The target is the LysR-family transcriptional regulator YbdO from Klebsiella pneumoniae.

Target sequence: MANLYDLKKFDLNLLVIFECIYQHLSISKAAAMLFITPSAVSQSLQRLRQQLNDPLFVRVGKGMTPTTACVNLHYHLQQNLEQLEKTINLNNRSELRKRIVIYGPPLFCSVNSHVMINQLCHQANLQIEHHNLTTTESAEELLAYRQADLVFTRMPITNRATICQPYQTVQTLAVCRRAIRDAKRLPR

Starting minibinder sequence: SGEISEYGVQILETETDENGEVISYLVRFKGEEYTIFFPSAPFKVYPYSFPEDLLDNLDKALKEMSERALAARNGDAKMIAKILEEVEASQ

All structures and binding outcomes here are computational predictions, and none has been measured.

Problem: In the binder, strand residue Ile36 grazes the target's Leu173 to Val175, strand residue Phe43 lies against target Arg154 to Pro156, and helix residue Leu62 meets target Phe152 and Tyr167. How does the I36V/F43Y/L62I variant bind compared with the starting design, the first baseline?

Solution: It is predicted to bind much as the baseline does, and is not kept. Val36 rests on target Val175, while Tyr43 and Ile62 retain the old contacts and add target Thr153 and Val170, respectively. These conservative replacements probably preserve the fit.

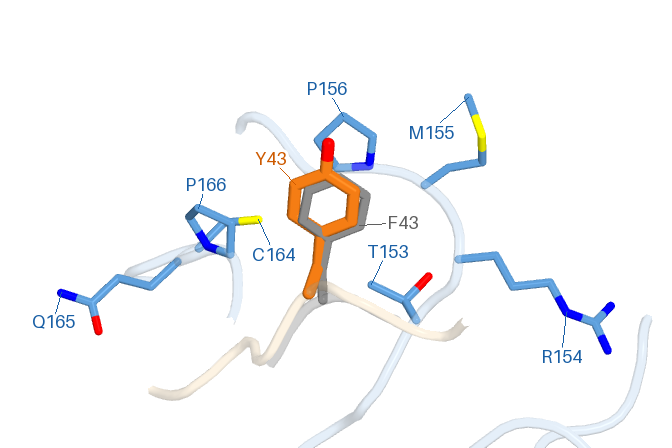
F43Y beside target Thr153 to Pro156 and Pro166, with the old side chain gray, the new one orange and target residues blue. Only one of the repeated predictions is pictured each time, with dashes for its possible hydrogen bonds; the discussion ignores those that don't recur across predictions.

Problem: Met65, in the binder's first helix, rests on target Met116. What is the net effect of M65N on binding?

Solution: A net gain is predicted, and this becomes the baseline. Asn65 hydrogen-bonds to target Asn112 and touches Val115. The binder also shifts: its Phe43 gives up a backbone bond to target Thr153 and reaches Pro105 and Phe108. The gain may owe as much to this new seating as to asparagine itself.

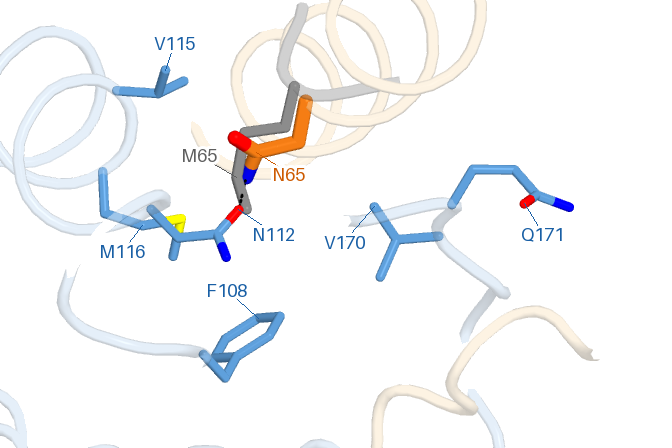
M65N near target Asn112, Val115 and Met116.

Problem: Binder Leu70, in the same helix, leans on target Gln171. Would dropping L70K from the panel mean missing a better binder?

Solution: No, predicted binding declines, so the baseline stays. Lys70 still touches target Gln171, but the binder moves, separating its Ile36 from target Leu173 and its Phe43 from Pro105 and Phe108. Other contacts form instead, and the local chemistry does not clearly explain the loss.

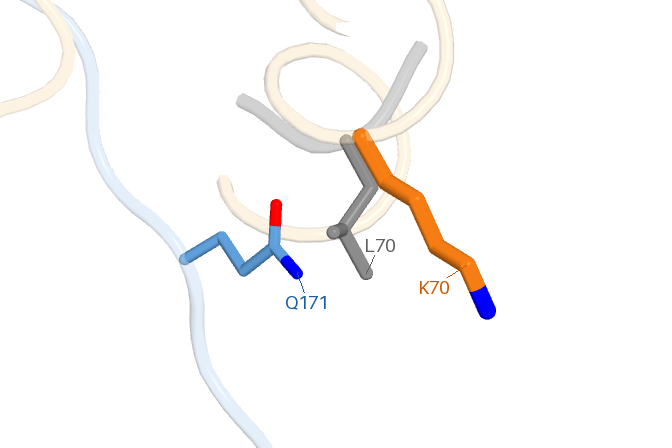
L70K beside target Gln171.

Problem: Lys44, in the binder's fourth strand, pairs its backbone with target Thr153 and touches Pro166. Is the K44P variant a stronger binder than the baseline?

Solution: No, it is predicted to be far weaker and is set aside. No reliable bound arrangement emerges. Proline restricts the backbone and may not suit the strand in this particular setting, but there are no contacts to test that idea against.

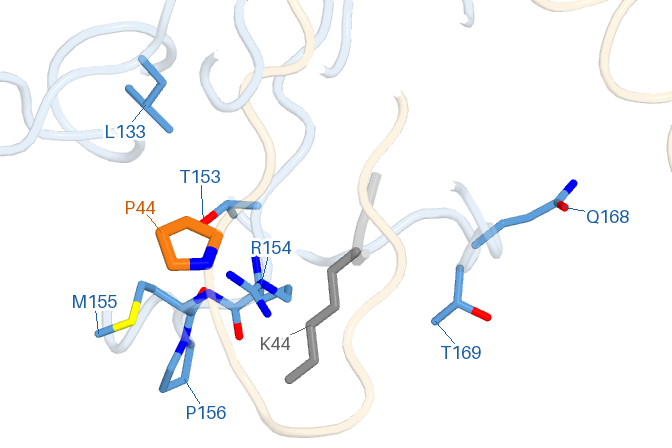
K44P laid onto the baseline's pose, near target Thr153, Arg154 and Pro156.

Problem: Binder Pro47, in the loop after that strand, touches target Tyr167. What happens to binding in the P47I variant?

Solution: It likely goes up, and P47I joins the baseline. Ile47 keeps the contact with target Tyr167 and reaches Leu150, which binder Val45 now touches too. A branched hydrophobic side chain plausibly covers this nonpolar patch better than proline, despite some lost contacts at binder Tyr46 and Tyr48.

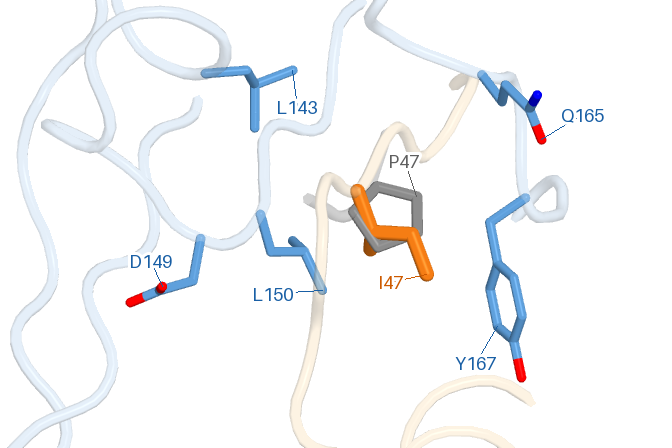
P47I beside target Leu150 and Tyr167.

Problem: Phe37, in the binder's third strand, makes a backbone hydrogen bond with target Ala174. Could F37M weaken the interaction?

Solution: Probably not; predicted binding stays similar, and the baseline is unchanged. Met37 preserves the bond and rests against target Ala174 and Leu186. The backbone pairing seems to matter more than which large hydrophobic side chain sits here.

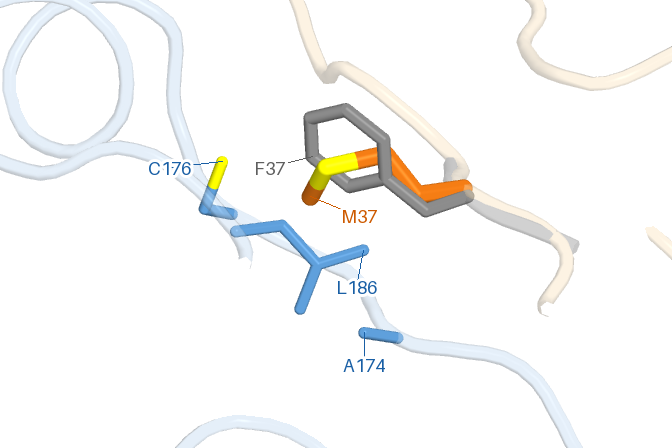
F37M near target Ala174, Cys176 and Leu186.

Problem: Along the same strand, binder Thr35 pairs its backbone with target Cys176. How does the T35L variant bind compared with the baseline?

Solution: It is expected to bind about equally and is not adopted. Leu35 retains the pairing and adds side-chain contact with target Cys176 and Arg178. Again, the backbone appears to do the work.

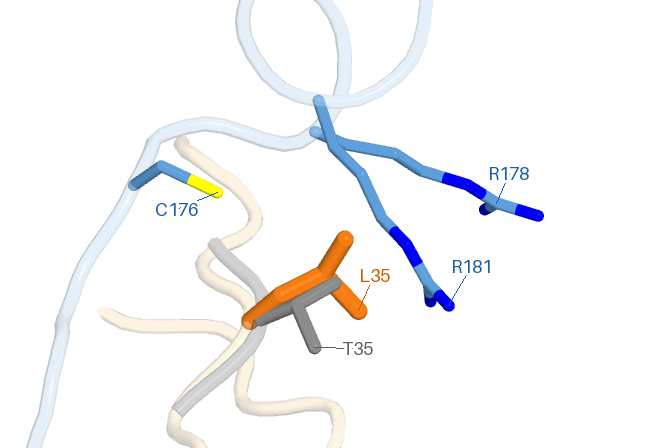
T35L beside target Cys176 and Arg178.

Problem: In the binder's first helix, Leu58 sits on target Met116, Leu150 and Tyr167, Lys60 brushes target Gln119, and Glu64 touches target Val115 and hydrogen-bonds to Gln119. What is the net effect of L58E/K60R/E64Q?

Solution: A large net loss is predicted, so the baseline stands. The variant has no dependable docked structure. Placing charged Glu58 against a hydrophobic patch is the likeliest cause, though none of these replacements is tested alone.

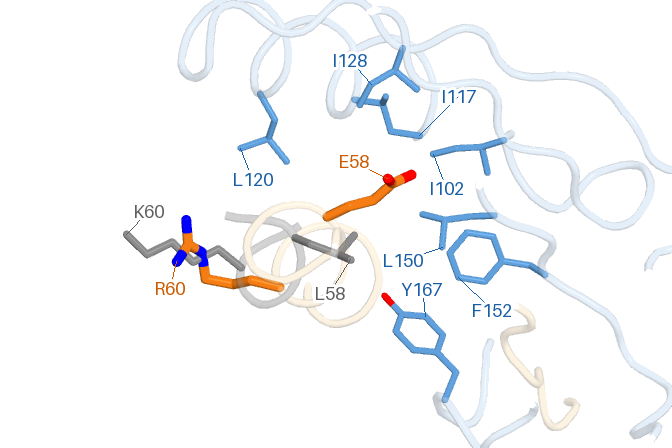
L58E and K60R, with target residues including Leu120, Leu150, Phe152 and Tyr167.

Problem: Asp53, early in that binder helix, hydrogen-bonds to the backbone and side chain of target Ser94. Would leaving out D53E mean missing a better binder?

Solution: No, it should bind about the same, and it is not kept. Glu53 makes the same bonds, so either carboxylate seems to serve. Neighboring binder residues lose contact with target Asn92 and Ser94, perhaps to accommodate the longer side chain.

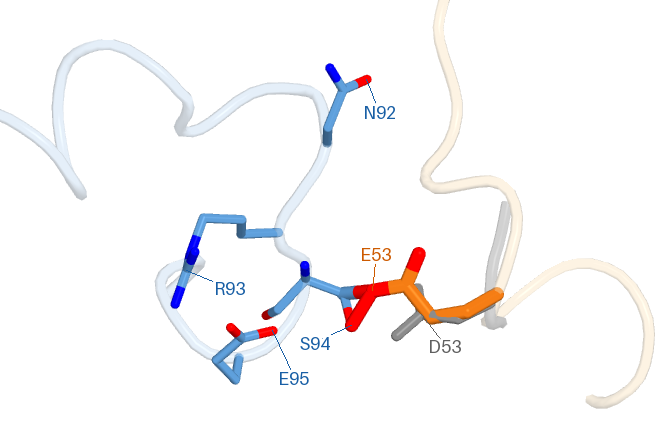
D53E beside target Asn92 to Glu95.

Problem: Val45, in the binder's fourth strand, nestles against target Leu150, Gln168 and Val170 and pairs its backbone with Tyr167 and Gln168. Is the V45W variant a stronger binder than the baseline?

Solution: No, it is modelled as much weaker and is discarded. Trp45 keeps the pairing and reaches target Ile102 and Phe152, but binder Pro42, Lys44 and Tyr46 each lose a contact. The bulky ring probably crowds the site and displaces the strand around it.

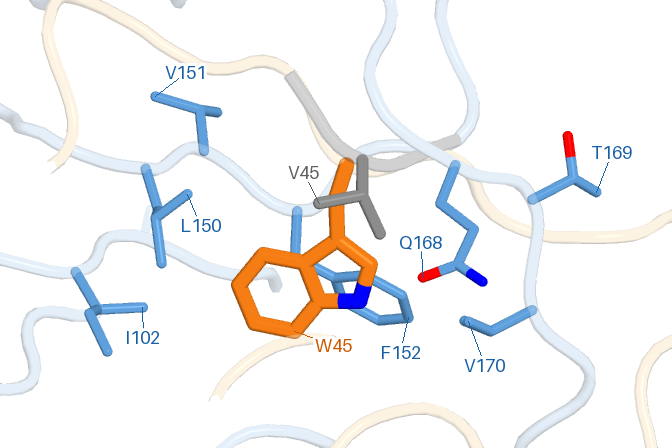
V45W among target Ile102, Leu150, Phe152 and Val170.

Problem: Binder Ile23, in the second strand, has no lasting target contact, loop residue Ile47 covers target Leu150 and Tyr167, and helix residue Leu55 also meets target Tyr167. What happens to binding with I23L/I47P/L55K?

Solution: It likely goes down, and the baseline is retained. Leu23 still makes no steady contact, Pro47 loses target Leu150, and Lys55 only skims target Tyr167. Returning to proline undoes an earlier gain and probably contributes, while the lysine may further thin the hydrophobic cover.

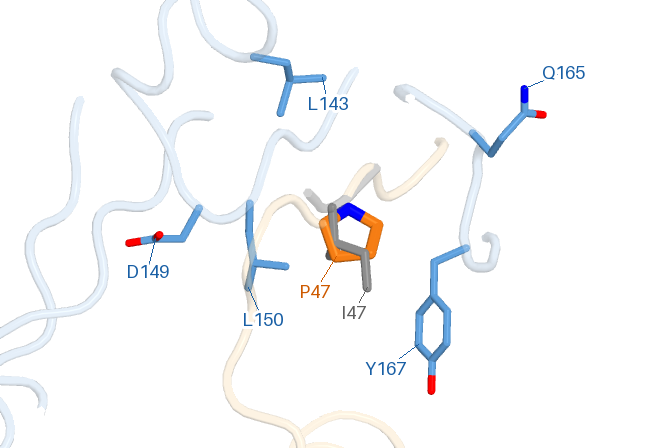
I47P near target Leu150 and Tyr167.

Problem: Binder loop residue Ser49 hydrogen-bonds to target Asn92. Could S49N weaken the interaction?

Solution: That is unlikely; computed binding stays similar, and the baseline holds. Asn49 instead bonds through its backbone to target Arg97, and binder Glu33 loses its salt bridge to target Arg178. Neither lost interaction appears essential.

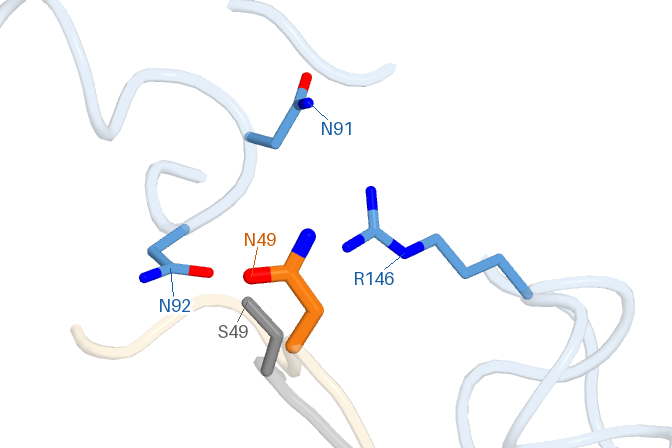
S49N near target Asn91, Asn92 and Arg146.

Problem: Glu88, in the binder's second helix, makes no consistent contact with the target. How does the E88T variant bind compared with the baseline?

Solution: It is predicted to match the baseline and is not carried forward. Thr88 also lacks a steady partner, which probably explains the indifference. Binder Glu32 picks up a contact with target Arg177.

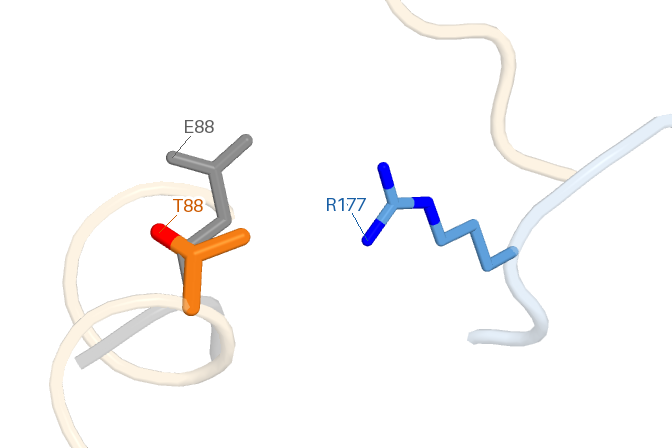
E88T near target Arg177.

Problem: Binder strand residue Lys44 pairs with target Thr153 and touches Pro156, loop residue Tyr48 lies on target Leu143, Arg146 and Ile163, and helix residue Asn65 bonds to target Asn112. What is the net effect of K44P/Y48L/N65M?

Solution: A net gain is predicted, and all three replacements enter the baseline. Pro44 keeps the backbone bond to target Thr153, necessarily through its carbonyl, and contacts Arg154 and Pro166. Leu48 fits against target Leu143, Ala144 and Ile163, while Met65 spreads over target Phe108, Asn112, Val115 and Phe152.

Better nonpolar packing is a plausible reason, but no single replacement can take the credit. K44P alone was very damaging in an earlier baseline, and removing Met65 once helped, so both positions evidently depend on their surroundings.

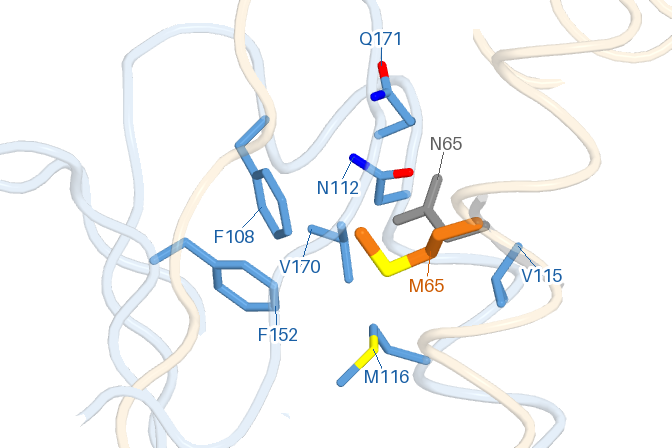
N65M among target Phe108, Asn112, Val115 and Phe152.

Problem: Binder Phe43 now lies against target Pro105, Thr153, Arg154 and Thr172, with a backbone bond to Val170. Would dropping F43A mean missing a better binder?

Solution: No, predicted binding is about the same, and Phe43 stays. Ala43 loses the ring's contacts but keeps the backbone bond. Binder Pro44 slides toward target Met155 and Pro156, and binder Tyr46 bonds to the backbone of target Ile157, which may compensate.

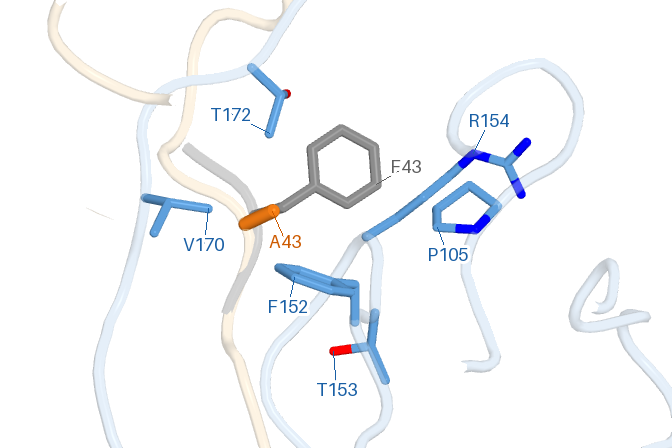
F43A near target Pro105, Arg154, Val170 and Thr172.

Problem: Binder loop residue Asp17 and strand residue Leu26 have no stable target contacts, while Leu84 in the second helix rests on target Val175. Is the D17Q/L26F/L84S variant a stronger binder than the baseline?

Solution: No, it is expected to be far weaker and is passed over. The prediction settles on no credible complex. Small, polar Ser84 may remove useful hydrophobic packing, or the replacements may disturb the binder's own fold; their effects cannot be separated.

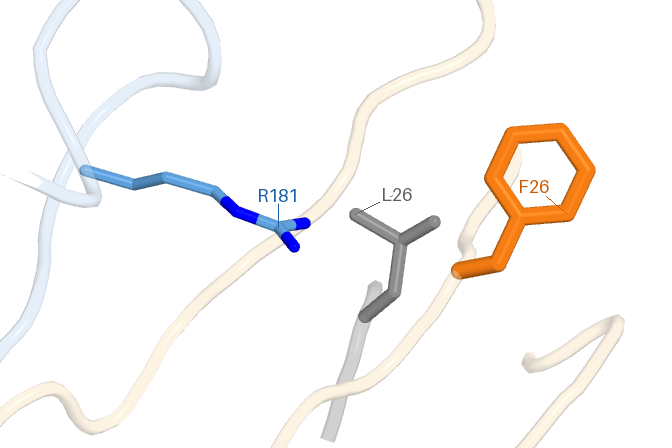
L26F laid onto the baseline's pose, with target Arg181.

Problem: Binder strand residue Phe37 pairs with target Ala174 and touches Cys176. In the binder's first helix, Asn57 hydrogen-bonds to the backbone of target Gln119, and Asp59 to target Tyr167 and Gln168. What happens to binding with F37S/N57F/D59S?

Solution: It likely falls sharply, leaving the baseline in place. Ser37 retains only the backbone pairing, Phe57 finds no regular partner, and Ser59 just brushes target Leu150 and Gln165. The binder shifts as well. Losing the helix's hydrogen bonds together with the strand's hydrophobic bulk could explain the decline, though the share of each is unknown.

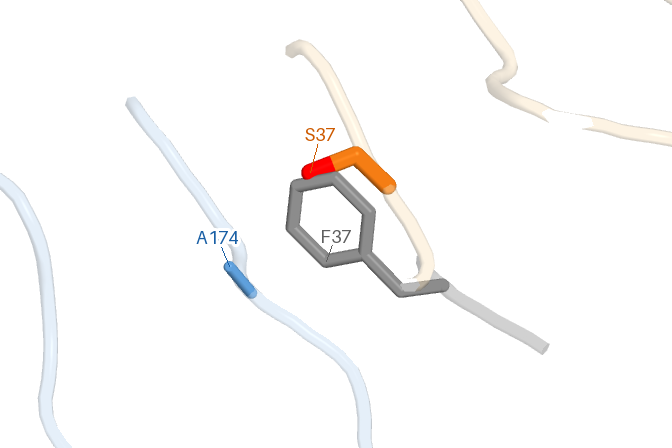
F37S near target Ala174, with the old binder laid onto the new pose.

Problem: Binder Phe43 still has its ring against target Pro105, Thr153, Arg154 and Thr172 and its backbone bonded to Val170. Could F43S weaken the interaction?

Solution: Probably not; modelled binding stays similar, and the baseline is kept. Ser43 preserves the backbone bond and adds a hydrogen bond to target Thr172, while its neighbors adjust as they do with alanine. The aromatic ring appears dispensable here.

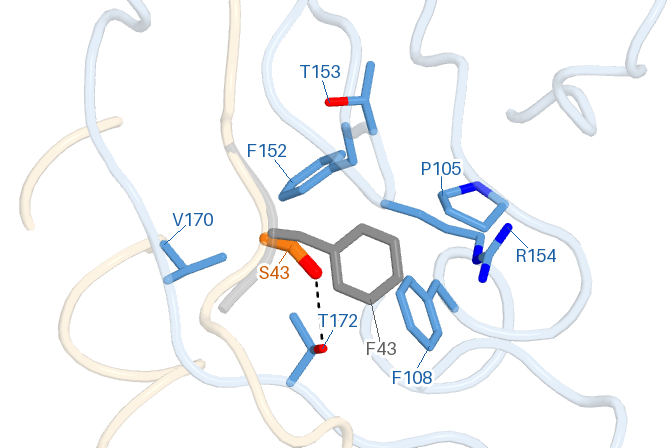
F43S near target Pro105, Val170 and Thr172.

The best design overall is the K44P/Y48L/N65M variant, which differs from the start by K44P/P47I/Y48L and is predicted to bind far better.

Final sequence: SGEISEYGVQILETETDENGEVISYLVRFKGEEYTIFFPSAPFPVYILSFPEDLLDNLDKALKEMSERALAARNGDAKMIAKILEEVEASQ

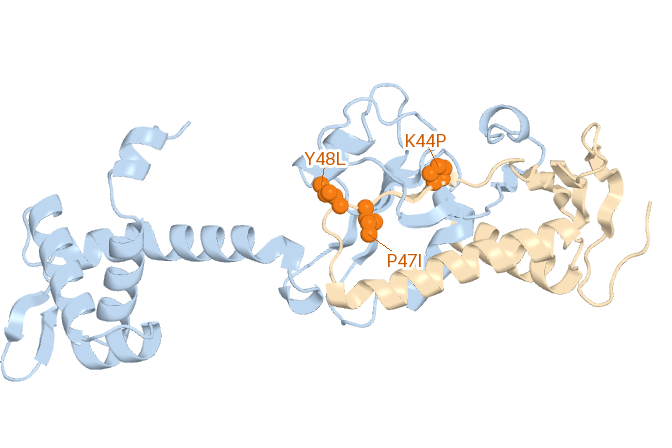
The final complex, with the target pale blue, the binder pale orange and side chains that differ from the start shown as orange spheres.

Against this target, the predictions favor backbone pairing supported by well-fitted hydrophobic side chains. Binder positions 33, 35 and 37 pair with target Arg178, Cys176 and Ala174, while positions 43 to 46 pair with target Val151, Thr153, Tyr167, Gln168 and Val170. Positions 35 and 43 tolerate quite different side chains, and 37 accepts phenylalanine or methionine.

The clearest preferences lie around target Leu150, Phe152 and Tyr167: compact valine at binder position 45 and isoleucine at 47, supported by nonpolar residues at 58 and 62. Binder Pro44, Leu48 and Met65 are favored as a combination. Around this core, the best design keeps a carboxylate at 53 for target Ser94, hydrogen-bonding side chains at 57, 59 and 64, and Leu84 against target Val175.

The predictions argue against tryptophan at 45, proline at 47, lysine at 70 and assuming that proline at 44 works in any setting. Less certainly, since these replacements come only in groups, they discourage charge at 55 or 58, serine at 37 or 84, and giving up the hydrogen bonds at 57 and 59.